# Minibinder variants against a DUF2584 domain-containing protein

The target is a DUF2584 domain-containing protein from Bacillaceae.

Target sequence: MPMTMQANLVTTGREKRLEGNVFEVSLDGYMLFILDHPVPVQKKENSSPVGKAVIKELTWKEDTTHLVYELIDLHSVN

Starting binder: SILAAQFYALADEVAAVLDEAEQDPGGSPDRMLRGLKRIIRKLRRLLRKAKKVDAYLAKFIKNLIKTLEAFVEAVENGGKGSKTVNAASDND

Predicted starting complex, target first:
Amino acid sequence: MPMTMQANLVTTGREKRLEGNVFEVSLDGYMLFILDHPVPVQKKENSSPVGKAVIKELTWKEDTTHLVYELIDLHSVN
Amino acid sequence: SILAAQFYALADEVAAVLDEAEQDPGGSPDRMLRGLKRIIRKLRRLLRKAKKVDAYLAKFIKNLIKTLEAFVEAVENGGKGSKTVNAASDND
């Protein structure tokens, strides 16, 4: 069974809006994502996606991954 | 496309290398770094092919190479300081 690089962005409710549809989030550990490639974004590992994130910036420091992403393709919670 | 399938297979190889390293967090990063560098070489070969026929895919390949090189550099510097990667522009 093929495995993928981080297929989903799980924000754990820690996301913060910067402006418009642009958000930031800091995640524990060093994680890798494909930049400019839409990935499903969800608040918890077992939740349905709320939309898709297009990641514009990754920063690794102090065993964290800081992401800046644009939120697109919003899903209904129902 | 065949090239897109090869790109996603290489992305899967990256995930596998990282999963292996995560299972031994106290160990040396040397095996992980060697694995990532090998994948970077494969991606560079794939990029040369993609540039000729699929500019959209080539952008994703360039972004992954850039991200992996930055990650390798961050690990080789012992995790000191920070390392930032931004998405490639249309002229990158």

All structures and outcomes described here are computed predictions, and none has been measured in an experiment.

## 1. Ala70Thr

Ala70Thr, in the binder's third helix, leaves predicted affinity about the same. Alanine only grazes target Trp60, while the larger threonine rests against it. Binder Lys83 loses its contact with that ring and binder Asn63 its hydrogen bond to the target backbone, which may cancel any gain. The starting design remains the running best.

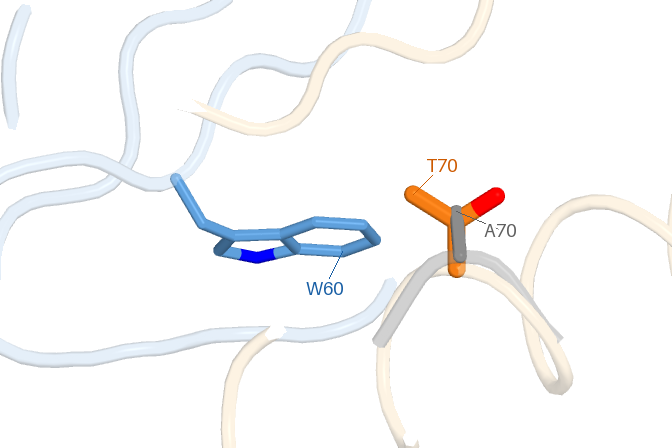
Ala70Thr beside target Trp60, with the old side chain in gray, the new one in orange and the target in blue. These views use one predicted model apiece and draw its polar contacts as dashes; the discussion ignores those that don't recur across predictions.

## 2. Asp12Gly and Thr67Leu

With Asp12Gly in the first helix and Thr67Leu in the third, the mutant ranks level with the running best. Position 12 has no lasting target contact in either form. Leucine keeps threonine's contact with target Trp60 and also reaches Leu32, but the pair brings no net benefit and is dropped.

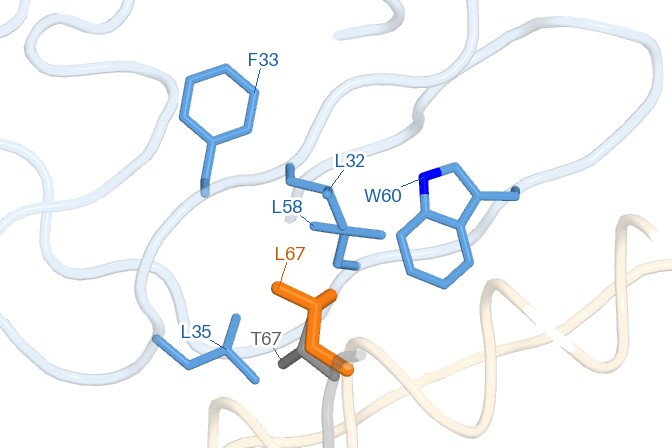
Thr67Leu among target Leu32, Phe33, Leu35, Leu58 and Trp60.

## 3. Ala87Glu

Predicted affinity hardly moves with Ala87Glu, in the loop after the binder's strand. Alanine touches target Asp36 and Lys56 and forms a backbone hydrogen bond with the latter. Glutamate loses Lys56 and brings a negative charge near the acidic Asp36. New contacts elsewhere, such as binder Val85 with target Leu58, may compensate.

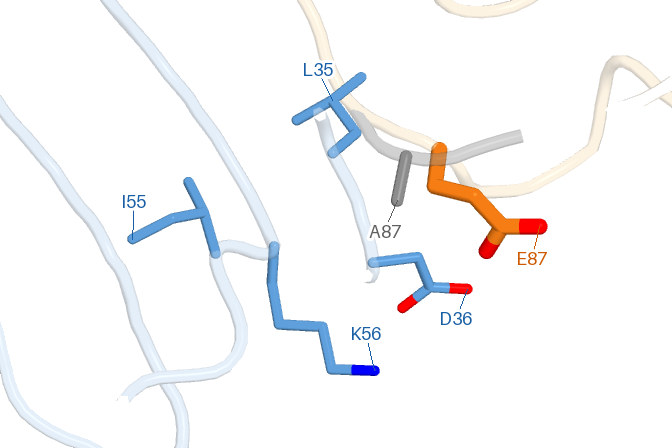
Ala87Glu with target Leu35, Asp36, Ile55 and Lys56.

## 4. Ala70Leu and Val85Ser

Together, Ala70Leu in the third helix and Val85Ser in the strand are predicted to weaken binding. In the running best, Val85 lies against target Leu35 and Trp60 while its backbone pairs with Leu58. The mutant cannot be placed reliably, so its contacts are unknown. A small polar serine plausibly suits this nonpolar patch poorly, although Ala70Leu may contribute.

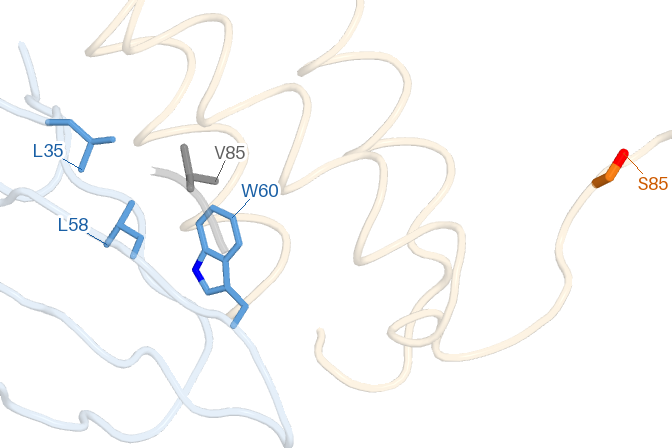
Val85Ser, overlaid on the earlier design's pose, with target Leu35, Leu58 and Trp60.

## 5. Lys59Gln and Val85Lys

Combining Lys59Gln in the third helix with Val85Lys in the strand gives a mutant that ranks lower. Its position on the target is uncertain. Neutral glutamine cannot keep lysine's salt bridge to target Asp36, and Val85Lys puts a charge where there was a nonpolar contact. Either could account for the loss.

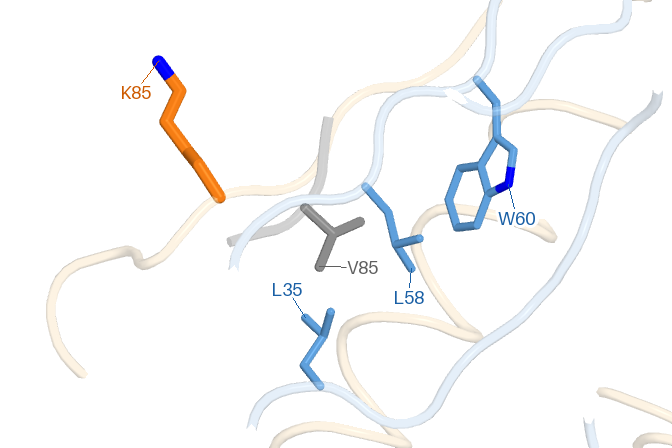
Val85Lys, superimposed on the earlier design's pose, near target Leu35, Leu58 and Trp60.

## 6. Ala88Lys

Ala88Lys, in the binder's terminal loop, makes no appreciable difference to predicted binding. Alanine just brushes target Asp36, and lysine finds no steady partner despite its opposite charge. The position appears peripheral, and the starting design is still the running best.

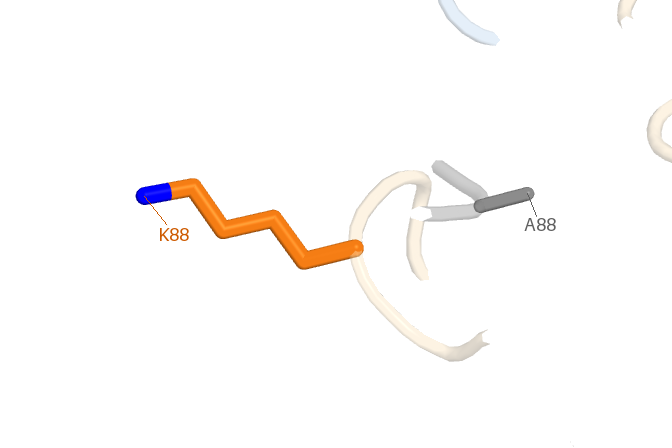
Ala88Lys, with the old binder overlaid on the new pose and no target residue near enough to draw.

## 7. Phe7Leu and Leu64Ile

Phe7Leu in the first helix and Leu64Ile in the third are jointly predicted to strengthen binding. The old side chains touch target Ile34 and Met5, respectively, whereas neither replacement holds a steady contact. Elsewhere, binder Leu18 gains target Thr4, binder Met32 gains target Met3, and binder Tyr56 hydrogen-bonds to target His37. The helices may settle differently, but neither mutation can be credited alone. Both are carried forward.

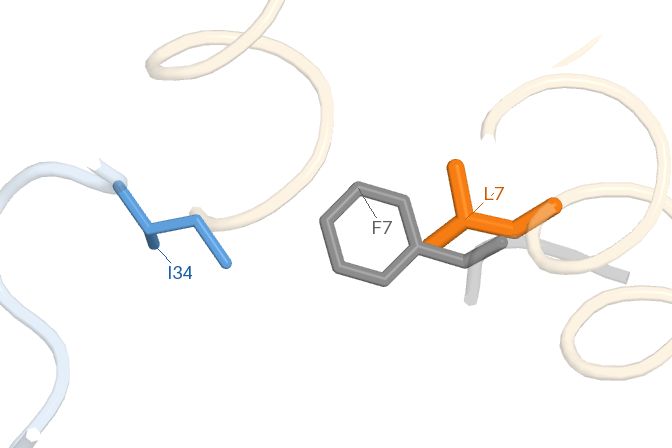
Phe7Leu next to target Ile34.

## 8. Val85His

Predicted affinity falls sharply with the strand mutation Val85His. Valine nestles among target Leu35, Leu58 and Trp60, while the histidine mutant has no dependable bound arrangement. A larger, more polar ring probably fits badly here, and it also lacks the branching near the backbone that makes valine a good strand former.

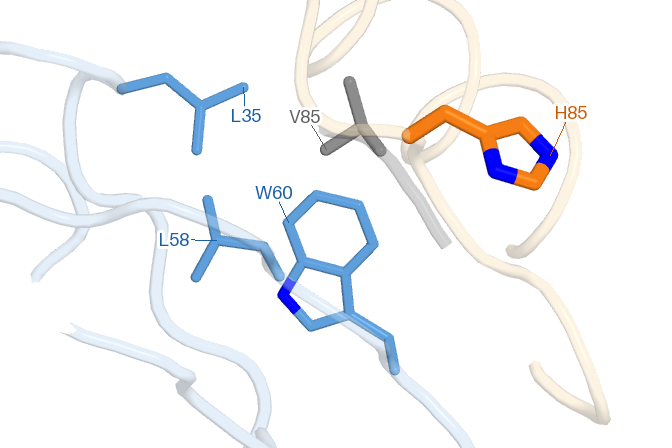
Val85His with target Leu35, Leu58 and Trp60.

## 9. Phe60Met and Ser82Glu

Phe60Met in the third helix, paired with Ser82Glu just before the strand, is predicted to diminish binding. Phenylalanine contacts target Ile34 and His37, but methionine only skims Ile34. Glutamate keeps serine's contact with target Lys61, adds a salt bridge to it and reaches Thr59. Lost packing, here and at target Met3 and Thr4, may outweigh the new charge pair, though the mutations are not separated.

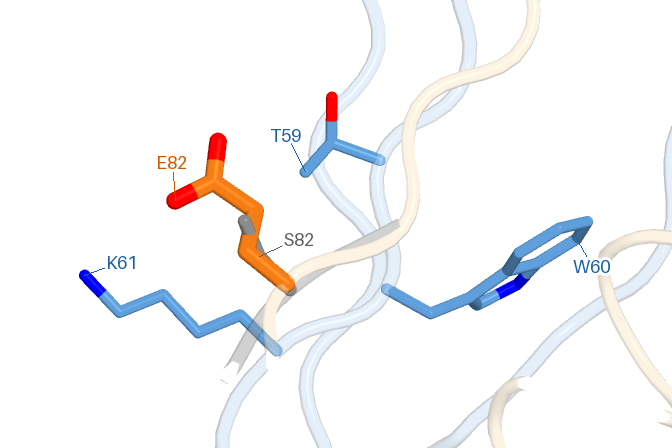
Ser82Glu alongside target Thr59, Trp60 and Lys61.

## 10. Ala74Phe

With Ala74Phe in the third helix, predicted affinity rises sharply. Alanine scarcely reaches target Tyr30 and Trp60, whereas phenylalanine lies against both. The ring likely fills an underused space beside these aromatic residues and buries nonpolar surface. Although some contacts elsewhere disappear, this mutant becomes the running best.

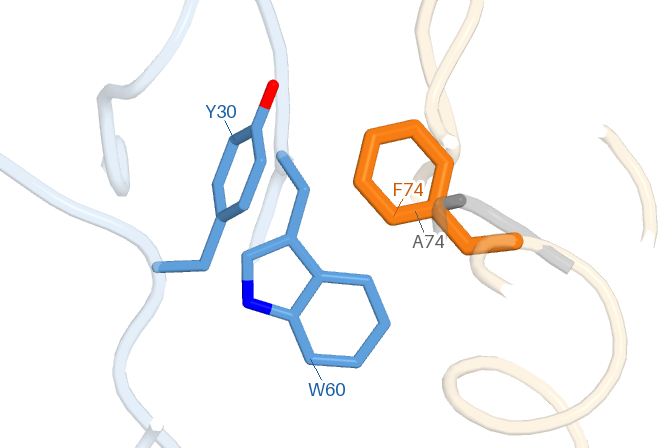
Ala74Phe beside target Tyr30 and Trp60.

## 11. Lys83Ile

Lys83Ile, in the strand, ranks about even with the running best and is not kept. Both residues lean on target Trp60 and form a backbone hydrogen bond with it. Isoleucine seems able to stand in for lysine's hydrocarbon stem, suggesting that the positive charge is dispensable.

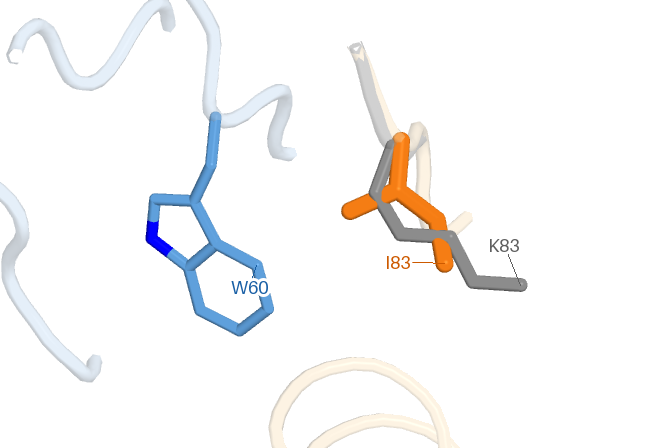
Lys83Ile next to target Trp60.

## 12. Glu22Trp and Lys83Trp

The mutant carrying Glu22Trp in the first helix and Lys83Trp in the strand ranks far lower. Binder Trp22 retains glutamate's contact with target Pro2, adding Thr4 and a hydrogen bond to the Met3 backbone. Binder Trp83 preserves the backbone bond to target Trp60 but no longer rests against it. That loss may matter, yet the contacts do not settle which bulky ring causes so large a drop.

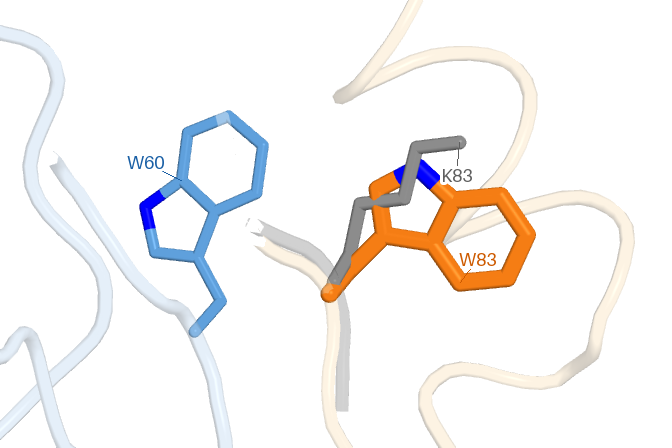
Lys83Trp with target Trp60.

## 13. Val85Lys

On its own, Val85Lys is predicted to weaken binding greatly. Lysine forms a salt bridge with target Glu57, giving up valine's contacts with Leu35 and Trp60 and its backbone bond to Leu58. Binder Lys83 also loses its backbone bond to target Trp60. The charge pair appears to be a poor trade for nonpolar packing and strand pairing.

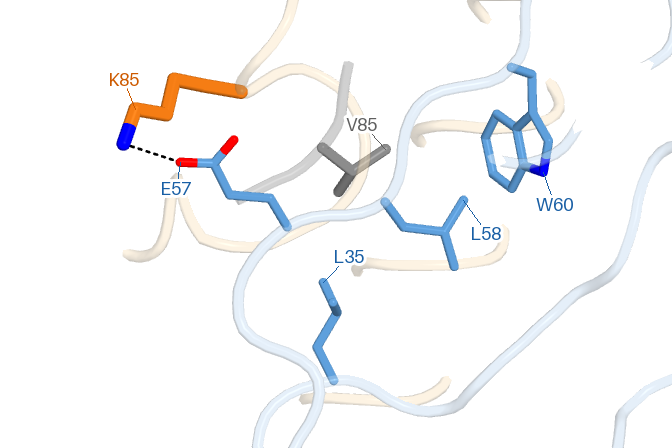
Val85Lys among target Leu35, Glu57, Leu58 and Trp60.

## 14. Leu18Phe and Glu22Asp

Leu18Phe and Glu22Asp, both in the first helix, leave predicted affinity essentially unchanged. Phenylalanine keeps leucine's contact with target Leu32 and extends to Met3 and Thr4, while the shorter aspartate loses target Pro2. The effects may offset each other, and neither mutation is retained.

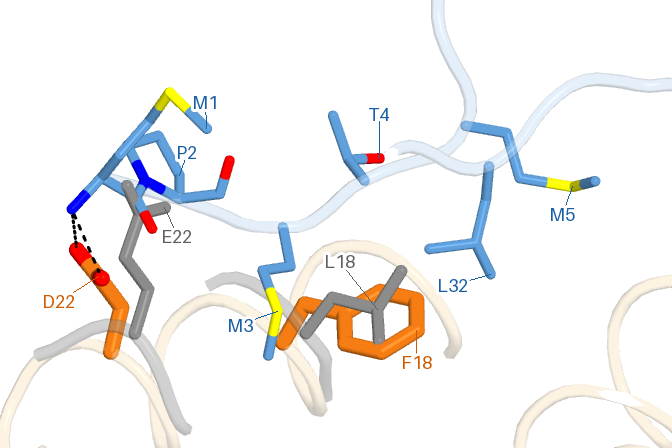
Leu18Phe and Glu22Asp with target Met1 through Met5 and Leu32.

## 15. Glu22Phe

The ranking holds steady with Glu22Phe in the first helix. Phenylalanine touches target Met1 where glutamate touched Pro2. Exchanging one contact for another at the target's N-terminus seems to offer little, even with a more hydrophobic side chain.

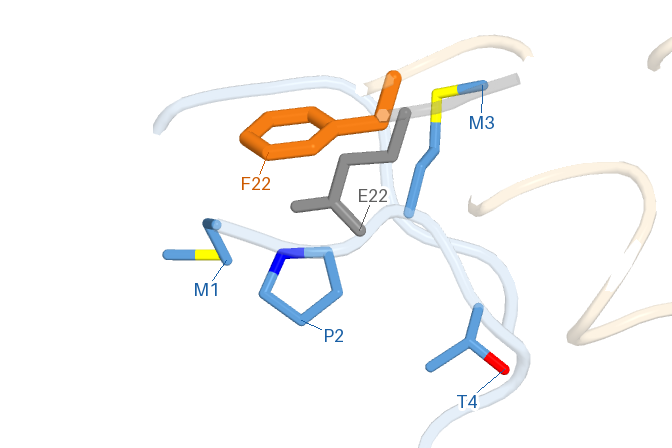
Glu22Phe near target Met1, Pro2, Met3 and Thr4.

## 16. Lys83Thr

Predicted affinity is lower with Lys83Thr in the strand. Both the packing and the backbone bond with target Trp60 persist, so the contacts do not explain the result. Since isoleucine is tolerated here, one possibility is that the smaller, polar threonine covers the ring less well.

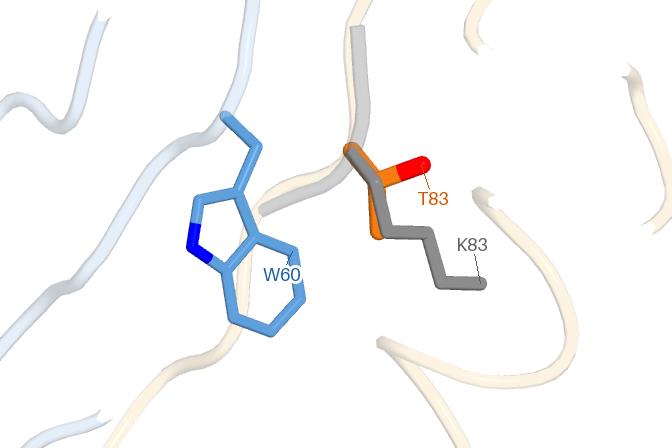
Lys83Thr beside target Trp60.

## 17. Val75Ile

Val75Ile, in the third helix, has little effect on predicted binding. Neither side chain keeps a steady hold on the target, so the extra carbon probably adds little buried interface. The running best is still mutant 10.

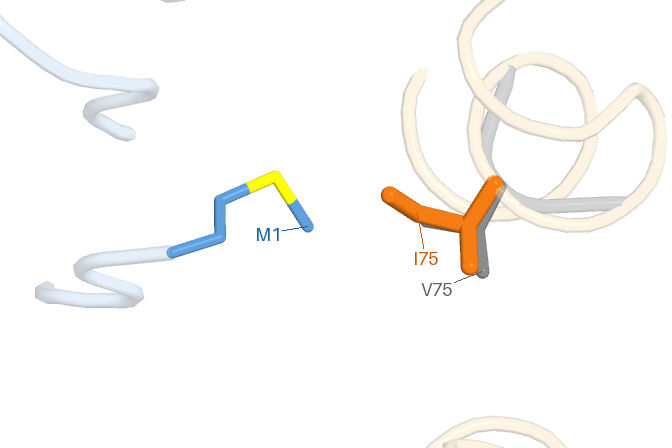
Val75Ile with target Met1.

## 18. Phe71Met

Phe71Met, in the third helix, is predicted to boost binding. Methionine keeps the ring's contacts with target Met3 and Trp60 and adds Leu32, while binder Val14 meets target Met5. A flexible nonpolar chain may follow this surface more closely than a rigid ring. The mutation joins the running best.

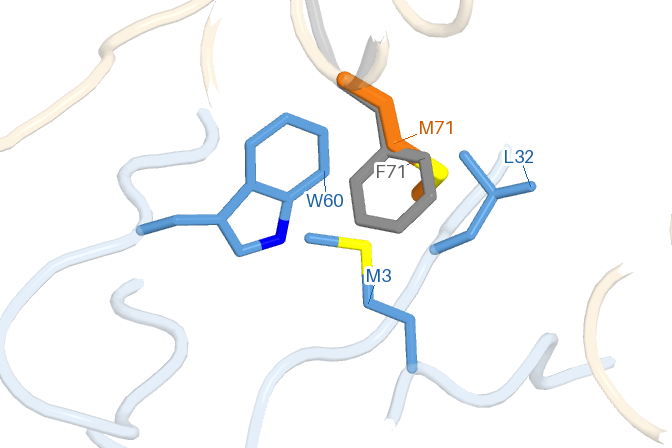
Phe71Met among target Met3, Leu32 and Trp60.

## 19. Glu22Asn and Phe60Met

With Glu22Asn in the first helix and Phe60Met in the third, the mutant ranks higher. Glutamate only brushes target Pro2 and Thr4, whereas asparagine sits against Pro2 and hydrogen-bonds to the Met3 backbone. Binder Met60 loses target Ile34 but keeps His37, which binder Tyr56 now also leans on. Phe60Met also occurs in the lower-ranked mutant 9, so the asparagine is a plausible source of the gain, but no mutant isolates it. Both mutations are kept.

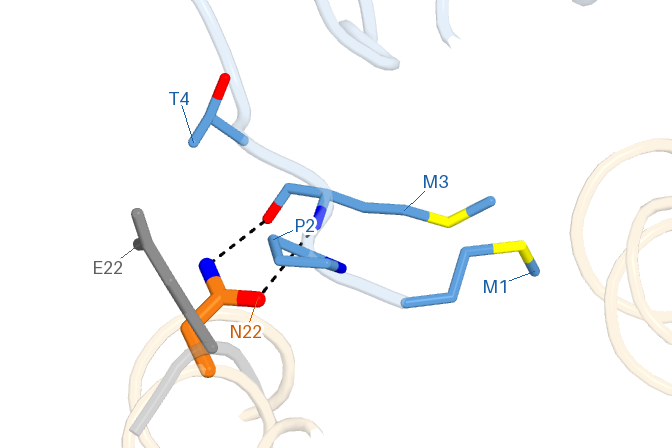
Glu22Asn with target Met1, Pro2, Met3 and Thr4.

## The overall best design

Mutant 19 is the overall best and ranks far higher than the start. It carries Phe7Leu, Glu22Asn, Phe60Met, Leu64Ile, Phe71Met and Ala74Phe, and its interface is predicted with confidence.

Final binder: SILAAQLYALADEVAAVLDEANQDPGGSPDRMLRGLKRIIRKLRRLLRKAKKVDAYLAKMIKNIIKTLEAMVEFVENGGKGSKTVNAASDND

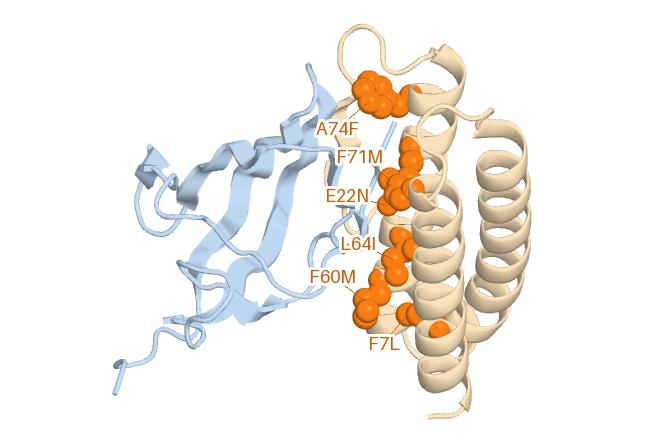
The whole final complex, with the target in pale blue, the binder in pale orange and side chains that differ from the start as orange spheres.

## What this target wants from a binder

The predictions favor nonpolar coverage of target Trp60 and nearby Tyr30, Leu32 and Met3. On the binder, an aromatic ring at 74 gives the largest gain, and a flexible methionine at 71 improves on phenylalanine.

They also favor a binder strand whose backbone pairs with target Leu58 and Trp60. Binder position 85 does best with compact, hydrophobic valine, while 83 accepts lysine or isoleucine. Around this core, the best design hydrogen-bonds through Asn22 to the target Met3 backbone and through Tyr56 to target His37, and its Lys59 pairs with target Asp36, although their separate contributions are untested.

The predictions argue against polar or charged residues at binder position 85, threonine at 83, and tryptophans at 22 and 83 together. A new salt bridge is not favored when it comes at the expense of nonpolar packing or strand pairing.